Target (a bacterial lipoyl-binding domain-containing protein, or one domain of it): MAAPSDRRYTRTHVWARRGDNGDVQVGLTHVPGTYLGEAVYVELPPLDAEVAIGEPVGLIESSSAVCEVVAPVSGIIVEINPAAEHSPETITADPYGEGWLLMVRPAAPAELDSLLTCEEYERLAG

Starting design (an 87-residue minibinder): SIVFSPDIVGMMLVRNEEAPDGAYDLILYTEDGVEEHLGESLPPDDFDEAERIVRKLFRKYYPNHDPEAALEFIRRAFEAIRRRRRR

In silico complex, binder last:
């Protein structure tokens, strides 16, 4: 398990990374892929939806599993990765890169600092 | 002695390969780490039975937790699964 050091993590296997404009990019770690294998469907909140930290906001489905996506920070959805609809397998094939899910404009930027570091996440996950 | 259940922070359903009817196991994410559910599998085509099983398992293993969030997740997930099976 190789969790990148440039982002923060939740206990539900979600990563969150602050972008240049302060919006937060959100994706899954590699762990859900161990149950999912190849993702075939994703359900995410629409643009402009308000989400709260800890809120279940989406589902990722494969032939083998369904994973809940839990919001890592509170805010407004400002972008959804087009690959989620068109190429959902990318979510499990490249979870830390092209498989990102959402961009959130944070309502409470300090929430990101309260999440796990990569070292803390790796100790928890494995 | 008192046993304190850890907080449940998220969930996953995983197909049980040993179940011939395509049943799913509920996995709970806790504050302490991922916890596999080692009980009964859930039938995706019978939500009333799935609900009964979940409430039973919560009474047994997580008596201090409200099962409603798990039931809502399972309802959403099984609706998605049934949609894909029916074409």
């Amino acid at each position: 398990m190789a969790a990148p050091s440039d982002r923060r993590y939740t206990r539900t296997h979600v990563w969150a990374r602050r972008g240049d404009n302060g919006d937060v990019q959100v994706g899954l770690t590699h762990v859900p892929g161990t149950y999912l294998g190849e993702a075939v469907y994703v359900e995410l909140p629409p643009l402009d939806a308000e989400v709260a930290i800890g809120e279940p906001v989406g589902l990722i489905e494969s032939s083998s599993a369904v994973c809940e996506v839990v919001a890592p920070v509170s805010g407004i959805i400002v972008e959804i990765n087009p690959a989620a609809e068109h190429s959902p397998e990318t979510i499990t094939a490249d979870p830390y890169g092209e498989g990102w899910l959402l961009m959130v404009r944070p309502a409470a930027p300090a929430e990101l600092d309260s999440l796990l570091t990569c070292e803390e996440y790796e100790r928890l996950a494995g | 002695s008192i046993v304190f259940s850890p907080d449940i922070v998220g969930m996953m359903l995983v197909r049980n390969e040993e179940a011939p009817d395509g049943a799913y196991d509920l996995i709970l994410y806790t504050e302490d780490g991922v916890e596999e559910h080692l009980g009964e599998s859930l039938p995706p085509d019978d939500f009333d039975e799935a609900e009964r099983i979940v409430r039973k398992l919560f009474r047994k293993y997580y008596p201090n937790h409200d099962p409603e969030a798990a039931l809502e997740f399972i309802r959403r997930a099984f609706e998605a699964i049934r949609r894909r099976r029916r074409r």

The site centres on a target strand whose S64, V66 and E68 form backbone hydrogen bonds with the binder's first strand. The binder's sheet also meets target T12, H13 and Y35, while its second helix lies over target L59, E61 and V66.

All structures and effects on binding described here are computed predictions, not measurements. Each step makes substitutions in the incumbent, the best binder so far, and they carry forward only if the result is better.

## Step 1: V14R, E31D, R76E

Binder V14 rests against target Y35, E31 has a backbone hydrogen bond with target R11, and R76 lies on target L59. Replacing all three is predicted to diminish binding. D31 keeps the hydrogen bond, but R14 and E76 only graze the target. Binder I27 also slips off target Y35, and Y29 off target T12. Lost packing is the likely cost, though no single substitution can be blamed.

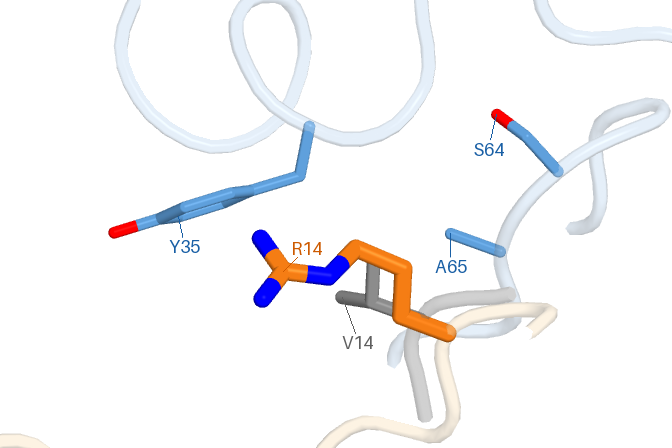
V14R beside target Y35, S64 and A65, with the old side chain gray, the new one orange and target residues blue. Dashes in these pictures mark polar contacts in a single prediction; the description keeps to bonds found in a majority of the models.

## Step 2: L13N

Binder L13, in the first strand, pairs backbone to backbone with target V66. Asparagine here is predicted to diminish binding sharply, and no reliable bound arrangement emerges. Although the hydrogen bonding belongs to the main chain, the side chain probably helps hold it in place, a job for which polar asparagine, a poor strand former, is ill suited.

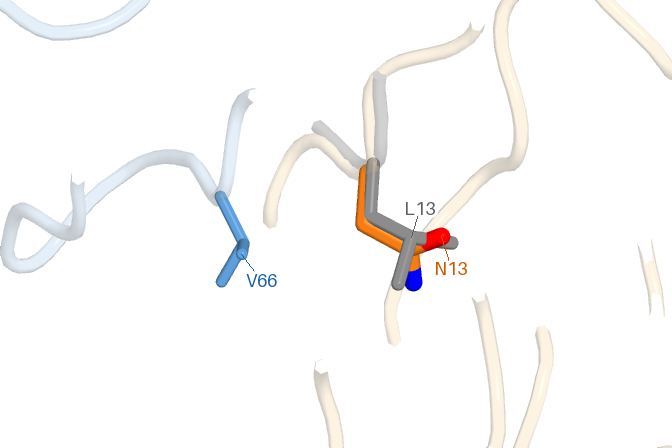
L13N beside target V66.

## Step 3: D32K, F73Y, R76A

Binder loop residue D32 just brushes target L124. In the second helix, F73 sits on target L59, V66 and E68, and R76 on target L59. Together, the substitutions are predicted to diminish binding.

Y73 trades packing against target V66 for a hydrogen bond to its backbone, A76 hardly reaches target L59, and K32 has no lasting contact. Poorer coverage of the hydrophobic patch may outweigh the contacts gained elsewhere, with target A65 and Y35.

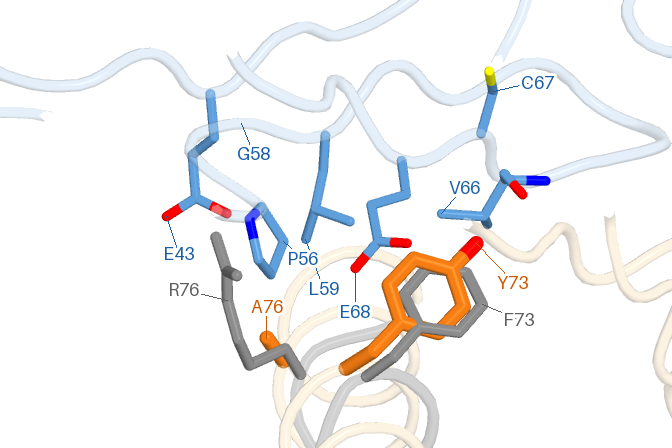
F73Y and R76A near target L59, V66 and E68.

## Step 4: F73D

This time binder F73, the ring on target L59, V66 and E68, changes alone. Aspartate is predicted to diminish binding greatly, leaving the complex without a trustworthy model. It presumably both removes hydrophobic packing and puts a negative charge next to target E68.

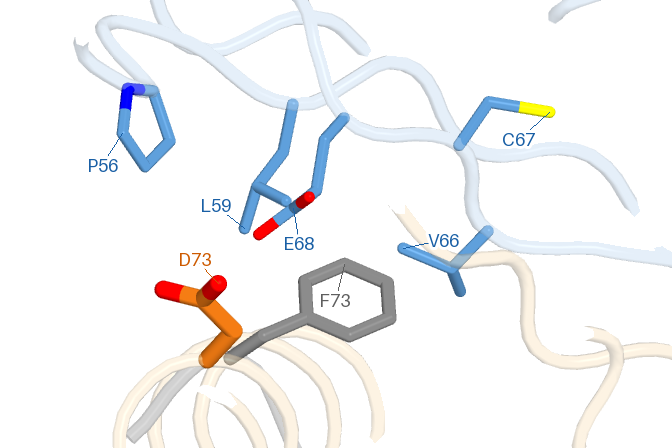
F73D among target L59, V66 and E68.

## Step 5: L13V, R83M

Binder L13 pairs with target V66, while R83, late in the second helix, skims target Y41. Predicted binding is essentially unchanged, so the incumbent stays. V13 preserves the pairing and adds packing against target V66, and M83 makes no consistent contact. Set beside L13N, this suggests that position 13 is comfortable with an aliphatic side chain that suits a strand.

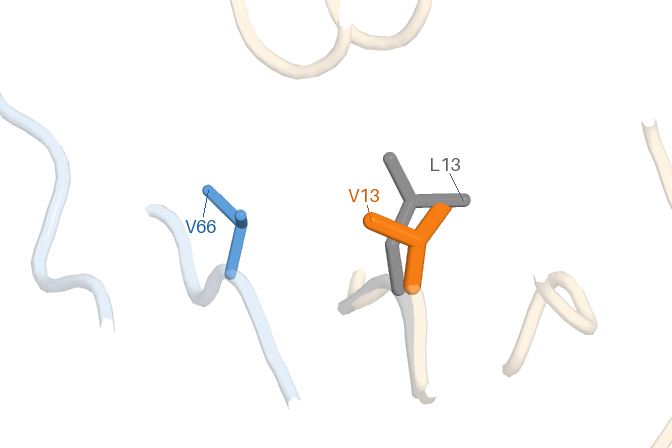
L13V next to target V66.

## Step 6: M12E

In the first strand, binder M12 nestles among target P32, Y35 and C67. Glutamate is predicted to diminish binding severely, and the binder can no longer be placed with confidence. Those neighbours form a largely nonpolar surface, where burying a carboxylate is probably expensive.

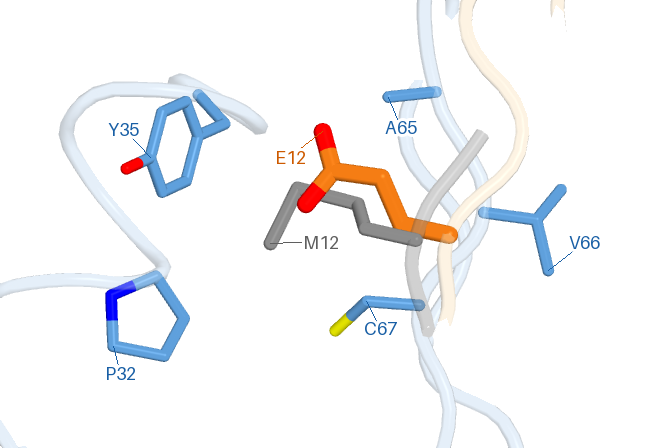
M12E with target P32, Y35 and C67.

## Step 7: Y29S

Binder Y29 extends from the second strand onto target T12 and H13. Shortening it to serine is predicted to diminish binding. S29 has no stable contact with the target, so a hydroxyl apparently offers little here without the ring's reach and surface.

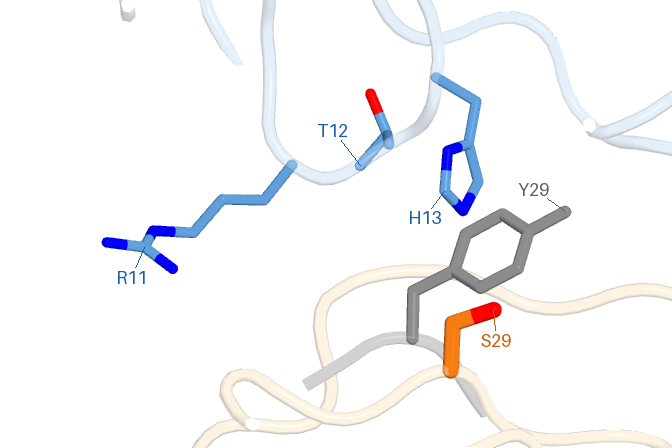
Y29S near target R11, T12 and H13.

## Step 8: M11F, A80L

Binder M11 hydrogen-bonds through its backbone to target E68, and A80, on the second helix, scarcely reaches target E61. The pair is predicted to boost binding, and both substitutions enter the incumbent.

L80 packs against target Y41, L59 and E61. F11 retains a backbone hydrogen bond to target E68, though the main-chain pairing drops out of this model. Leucine filling space that alanine left empty is the plainest explanation, but neither substitution is tested alone.

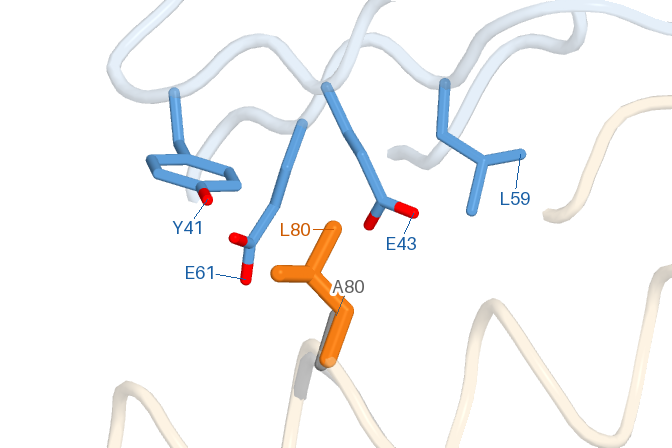
A80L with target Y41, E43, L59 and E61.

## Step 9: F73L

Binder F73 still spans target L59, V66 and E68, and leucine keeps the position hydrophobic. The swap is predicted to diminish binding. L73 packs only against target E68, and the incumbent's salt bridge from binder R76 to target E43 disappears. Covering this patch seems to take the breadth of a ring as well as hydrophobicity.

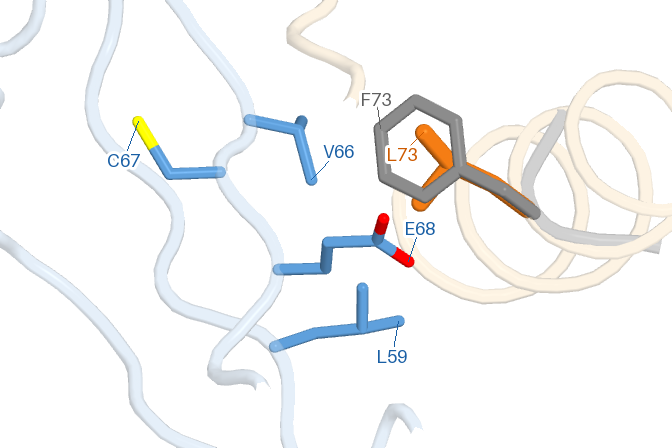
F73L beside target L59, V66 and E68.

## Step 10: V9S

Binder V9, early in the first strand, leans on target T12. Serine leaves predicted binding about level and is not adopted. S9 only brushes target R11 and T12, and binder R76 loses its bridge to target E43. Neither the valine contact nor that bridge appears essential.

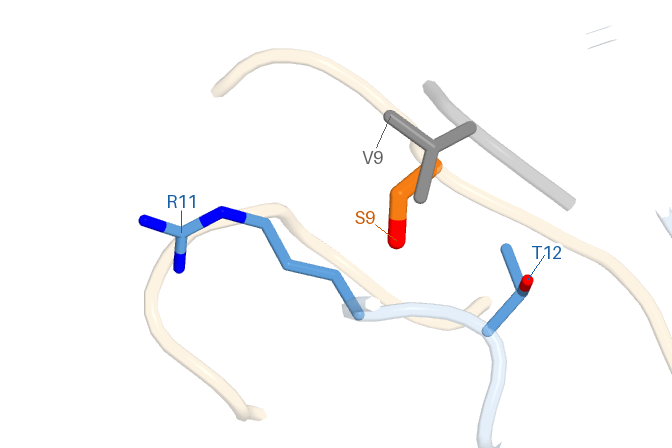
V9S near target R11 and T12.

## Step 11: Y29F, E31D, H65Q

Binder Y29 touches target T12 and H13, E31 has its backbone bond with target R11, and loop residue H65 has no regular partner. The combination makes little predicted difference to binding, and the incumbent stands.

F29 stays on target H13, D31 keeps the bond, and Q65 remains uninvolved. Binder R76 leaves target L59 and E43, with binder R83 taking over the salt bridge. Together with Y29S, this points to the ring as the useful part of Y29.

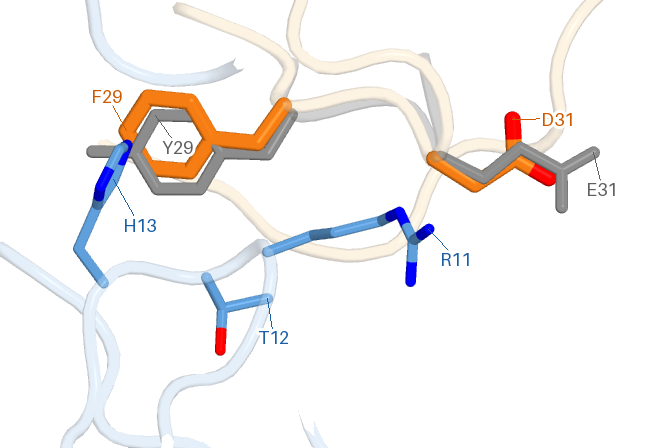
Y29F and E31D alongside target R11, T12 and H13.

## Step 12: E35D, F73L, A77M

In the incumbent, third-strand E35 both hydrogen-bonds to and packs against target Y35. Binder F73 covers target L59, V66 and E68, with A77 also on target V66. These substitutions are predicted to diminish binding drastically.

D35 loses contact, although binder E36 picks up a bond to target Y35. M77 spreads across target L59, V66, C67 and E68, while L73 shifts to target P56 and binder R76 loses its contacts. The drop exceeds that of F73L alone, perhaps because methionine crowds the helix, though E35D may contribute.

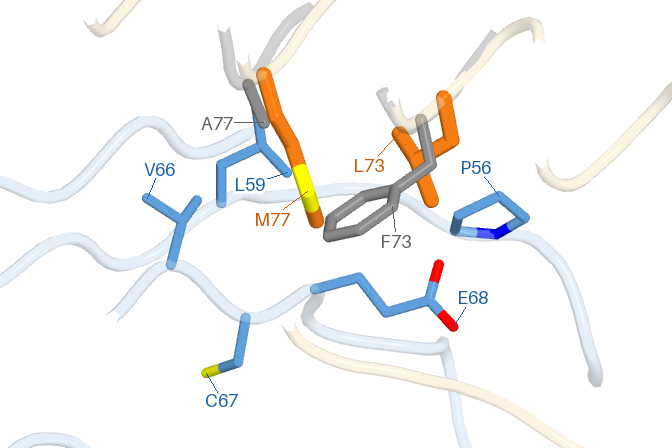
F73L and A77M around target P56, L59, V66 and E68.

## Step 13: V9E, L13Y, E31L

Binder V9 contacts target T12, while L13 and E31 make backbone bonds with target V66 and R11, respectively. The trio is predicted to diminish binding substantially. Both bonds survive, E9 just grazes target T12 and V70, and binder R84 comes off target Y41. These modest changes do not explain so large a loss. Bulk at position 13 or charge at 9 could be responsible.

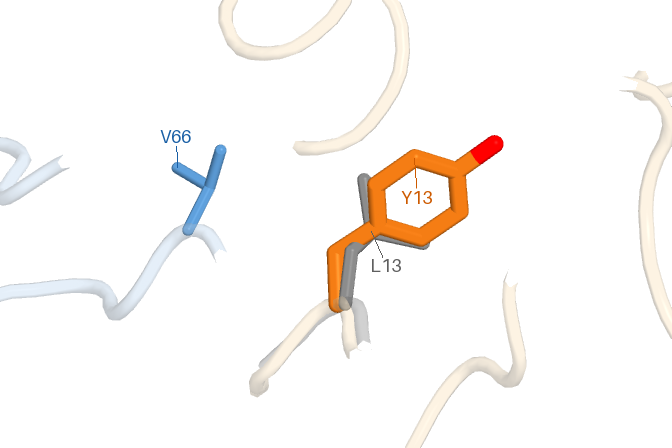
L13Y opposite target V66.

## Step 14: Y24K, E31T

Binder Y24, in the second strand, lightly touches target S63 and S64, and E31 bonds with target R11. Predicted binding holds roughly steady, so neither substitution is kept. K24 has no persistent contact, and T31 adds packing on target R11 to the backbone bond. Target E43 again switches from binder R76 to R83. The bond at position 31 survives every side chain tried, as befits a main-chain interaction.

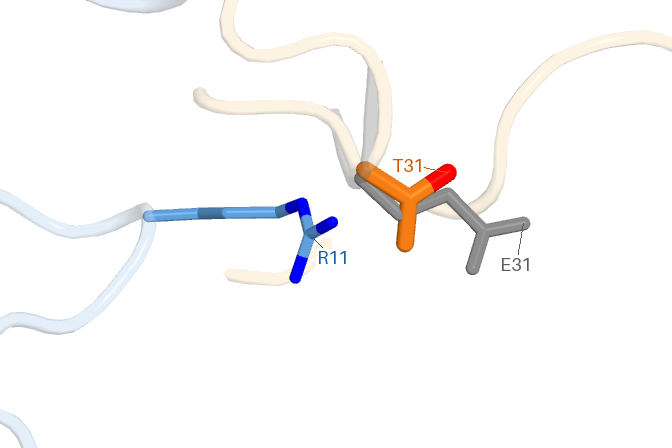
E31T beside target R11.

## Step 15: V9L, D66S, R84L

Binder V9 sits on target T12, and loop residue D66 makes no sustained contact. R84, on the second helix, packs against target Y41 and forms a salt bridge with target E61. This set is predicted to boost binding, and all three substitutions carry forward.

L9 now rests on target R11, L84 lies against target V40 and E61, and S66 stays uninvolved. Binder I81 gains a backbone hydrogen bond with target E61, while binder I27 leaves target Y35. A snugger fit of the helix end may repay the lost salt bridge, but the credit cannot be divided.

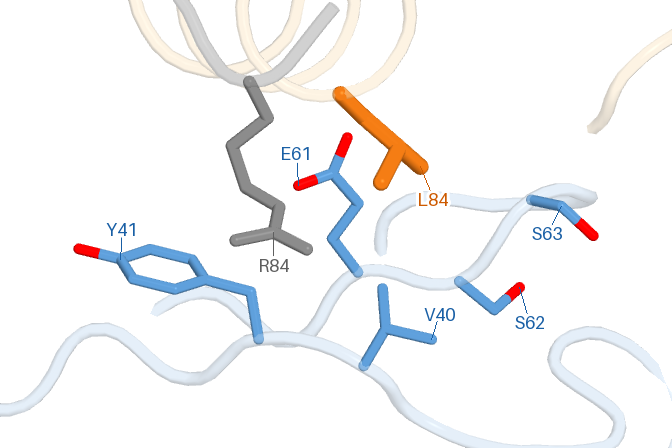
R84L near target V40, Y41 and E61.

## Step 16: V14F, L80Y

Aromatics replace binder V14, which touches target Y35, and L80, which touches target Y41 and L59. The change is predicted to diminish binding steeply. F14 adds contact with target A65, but Y80 exchanges target L59 for E61, and binder I81 and L84 both lose their hold on target E61. One or both rings may be too large for the helix to stay well seated.

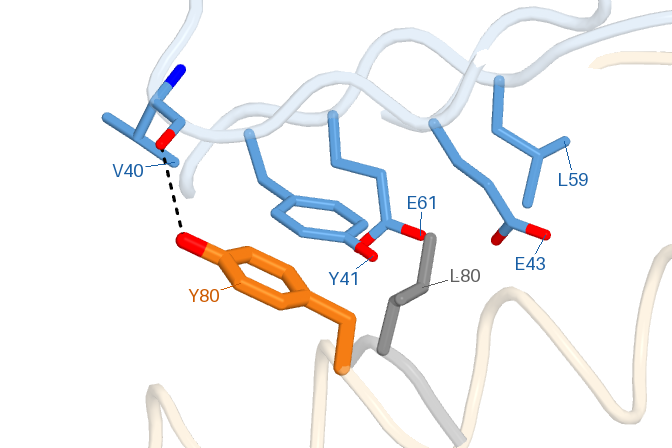
L80Y among target Y41, L59 and E61.

## Step 17: Y24E, T30F, A77T

On the binder's second strand, Y24 skims target S63 and S64, and T30 skims target R11. Helix residue A77 sits on target V66. The substitutions are predicted to diminish binding by a wide margin.

E24 and F30 find no steady partners, while T77 still meets target V66. Binder I27 regains target Y35, but Y29, R76 and I81 lose their links to target T12, E43 and E61, respectively. As with A77M, extra bulk may disturb the helix, though neither is tested alone.

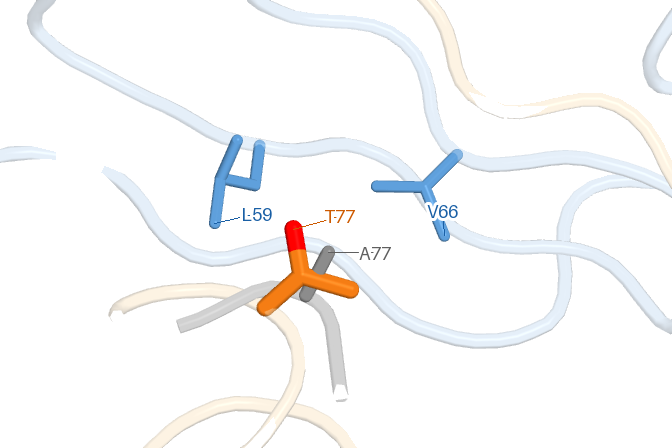
A77T facing target L59 and V66.

## Step 18: V34A, F73S, L80R

Binder V34, in the third strand, has no regular contact, whereas F73 covers target L59, V66 and E68, and L80 covers target Y41 and L59. Changing them is predicted to diminish binding heavily.

A34 stays out of contact, S73 hydrogen-bonds to target E68, and R80 forms salt bridges with target E43 and E61. The first strand gains some packing, but binder L84 loses its own, and binder R15 loses a hydrogen bond to target S63. The new polar contacts apparently cannot replace hydrophobic cover over target L59 and V66.

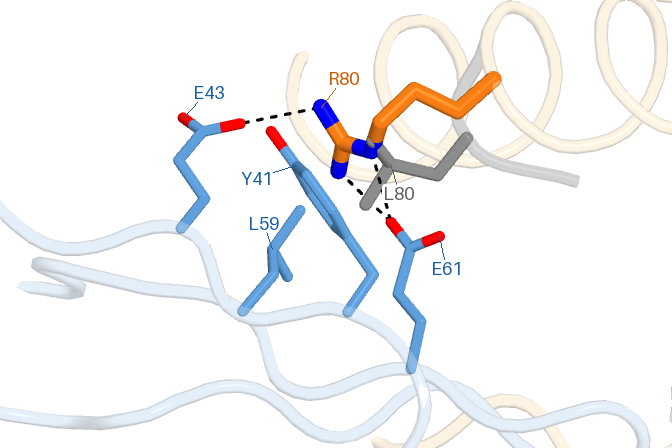
L80R with target Y41, E43, L59 and E61.

## Step 19: P43N

Binder P43 lies in a loop with no consistent target contact. Asparagine is predicted to boost binding and joins the incumbent. N43 does not engage the target either, and binder R15 loses its hydrogen bond to the backbone of target S63, so the contacts do not explain the gain. Removing proline might relax the loop.

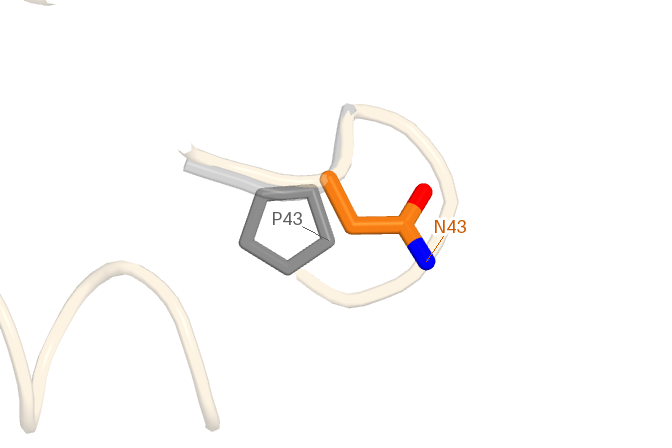
P43N, with no target residue close enough to be drawn.

## The resulting design

The best design carries V9L, M11F, P43N, D66S, A80L and R84L, which together are predicted to boost binding greatly over the start. Its interface is modelled with confidence.

Final sequence: SIVFSPDILGFMLVRNEEAPDGAYDLILYTEDGVEEHLGESLNPDDFDEAERIVRKLFRKYYPNHSPEAALEFIRRAFELIRRLRRR

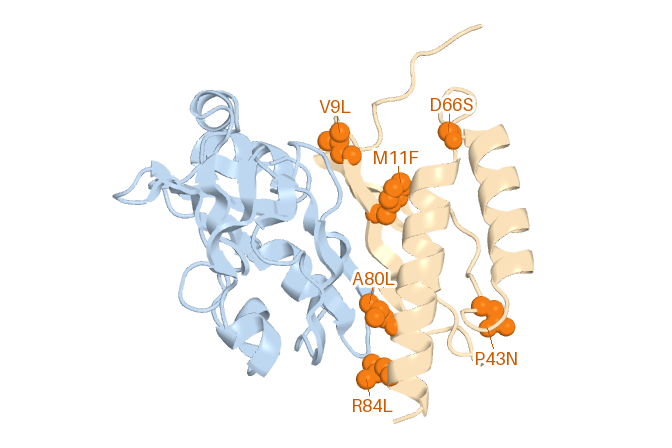
The final complex, with the target pale blue, the binder pale orange and side chains that differ from the start as orange spheres.

## What the predictions favor

The predictions favor a binder strand whose positions 11, 13 and 15 pair with the backbone of target E68, V66 and S64. Position 13 does best with leucine or valine, while nonpolar M12 and compact V14 meet target Y35. Nearby, position 29 wants an aromatic ring against target H13. Positions 9 and 31 appear more permissive.

On the helix, the preferred pattern is phenylalanine at 73 over target L59 and V66, small A77 along with I81 on target V66, and leucines at 80 and 84 reaching target Y41 and V40. The preferences at 77, 80 and 84 come from combined substitutions and are less certain.

The clearest things to avoid are negative charge at binder 12 or 73, asparagine at 13, and removing the ring at 29 or 73. Added bulk at 14 or 77, or anything larger than leucine at 80, also looks risky, as does giving up hydrophobic packing to gain a hydrogen bond or salt bridge.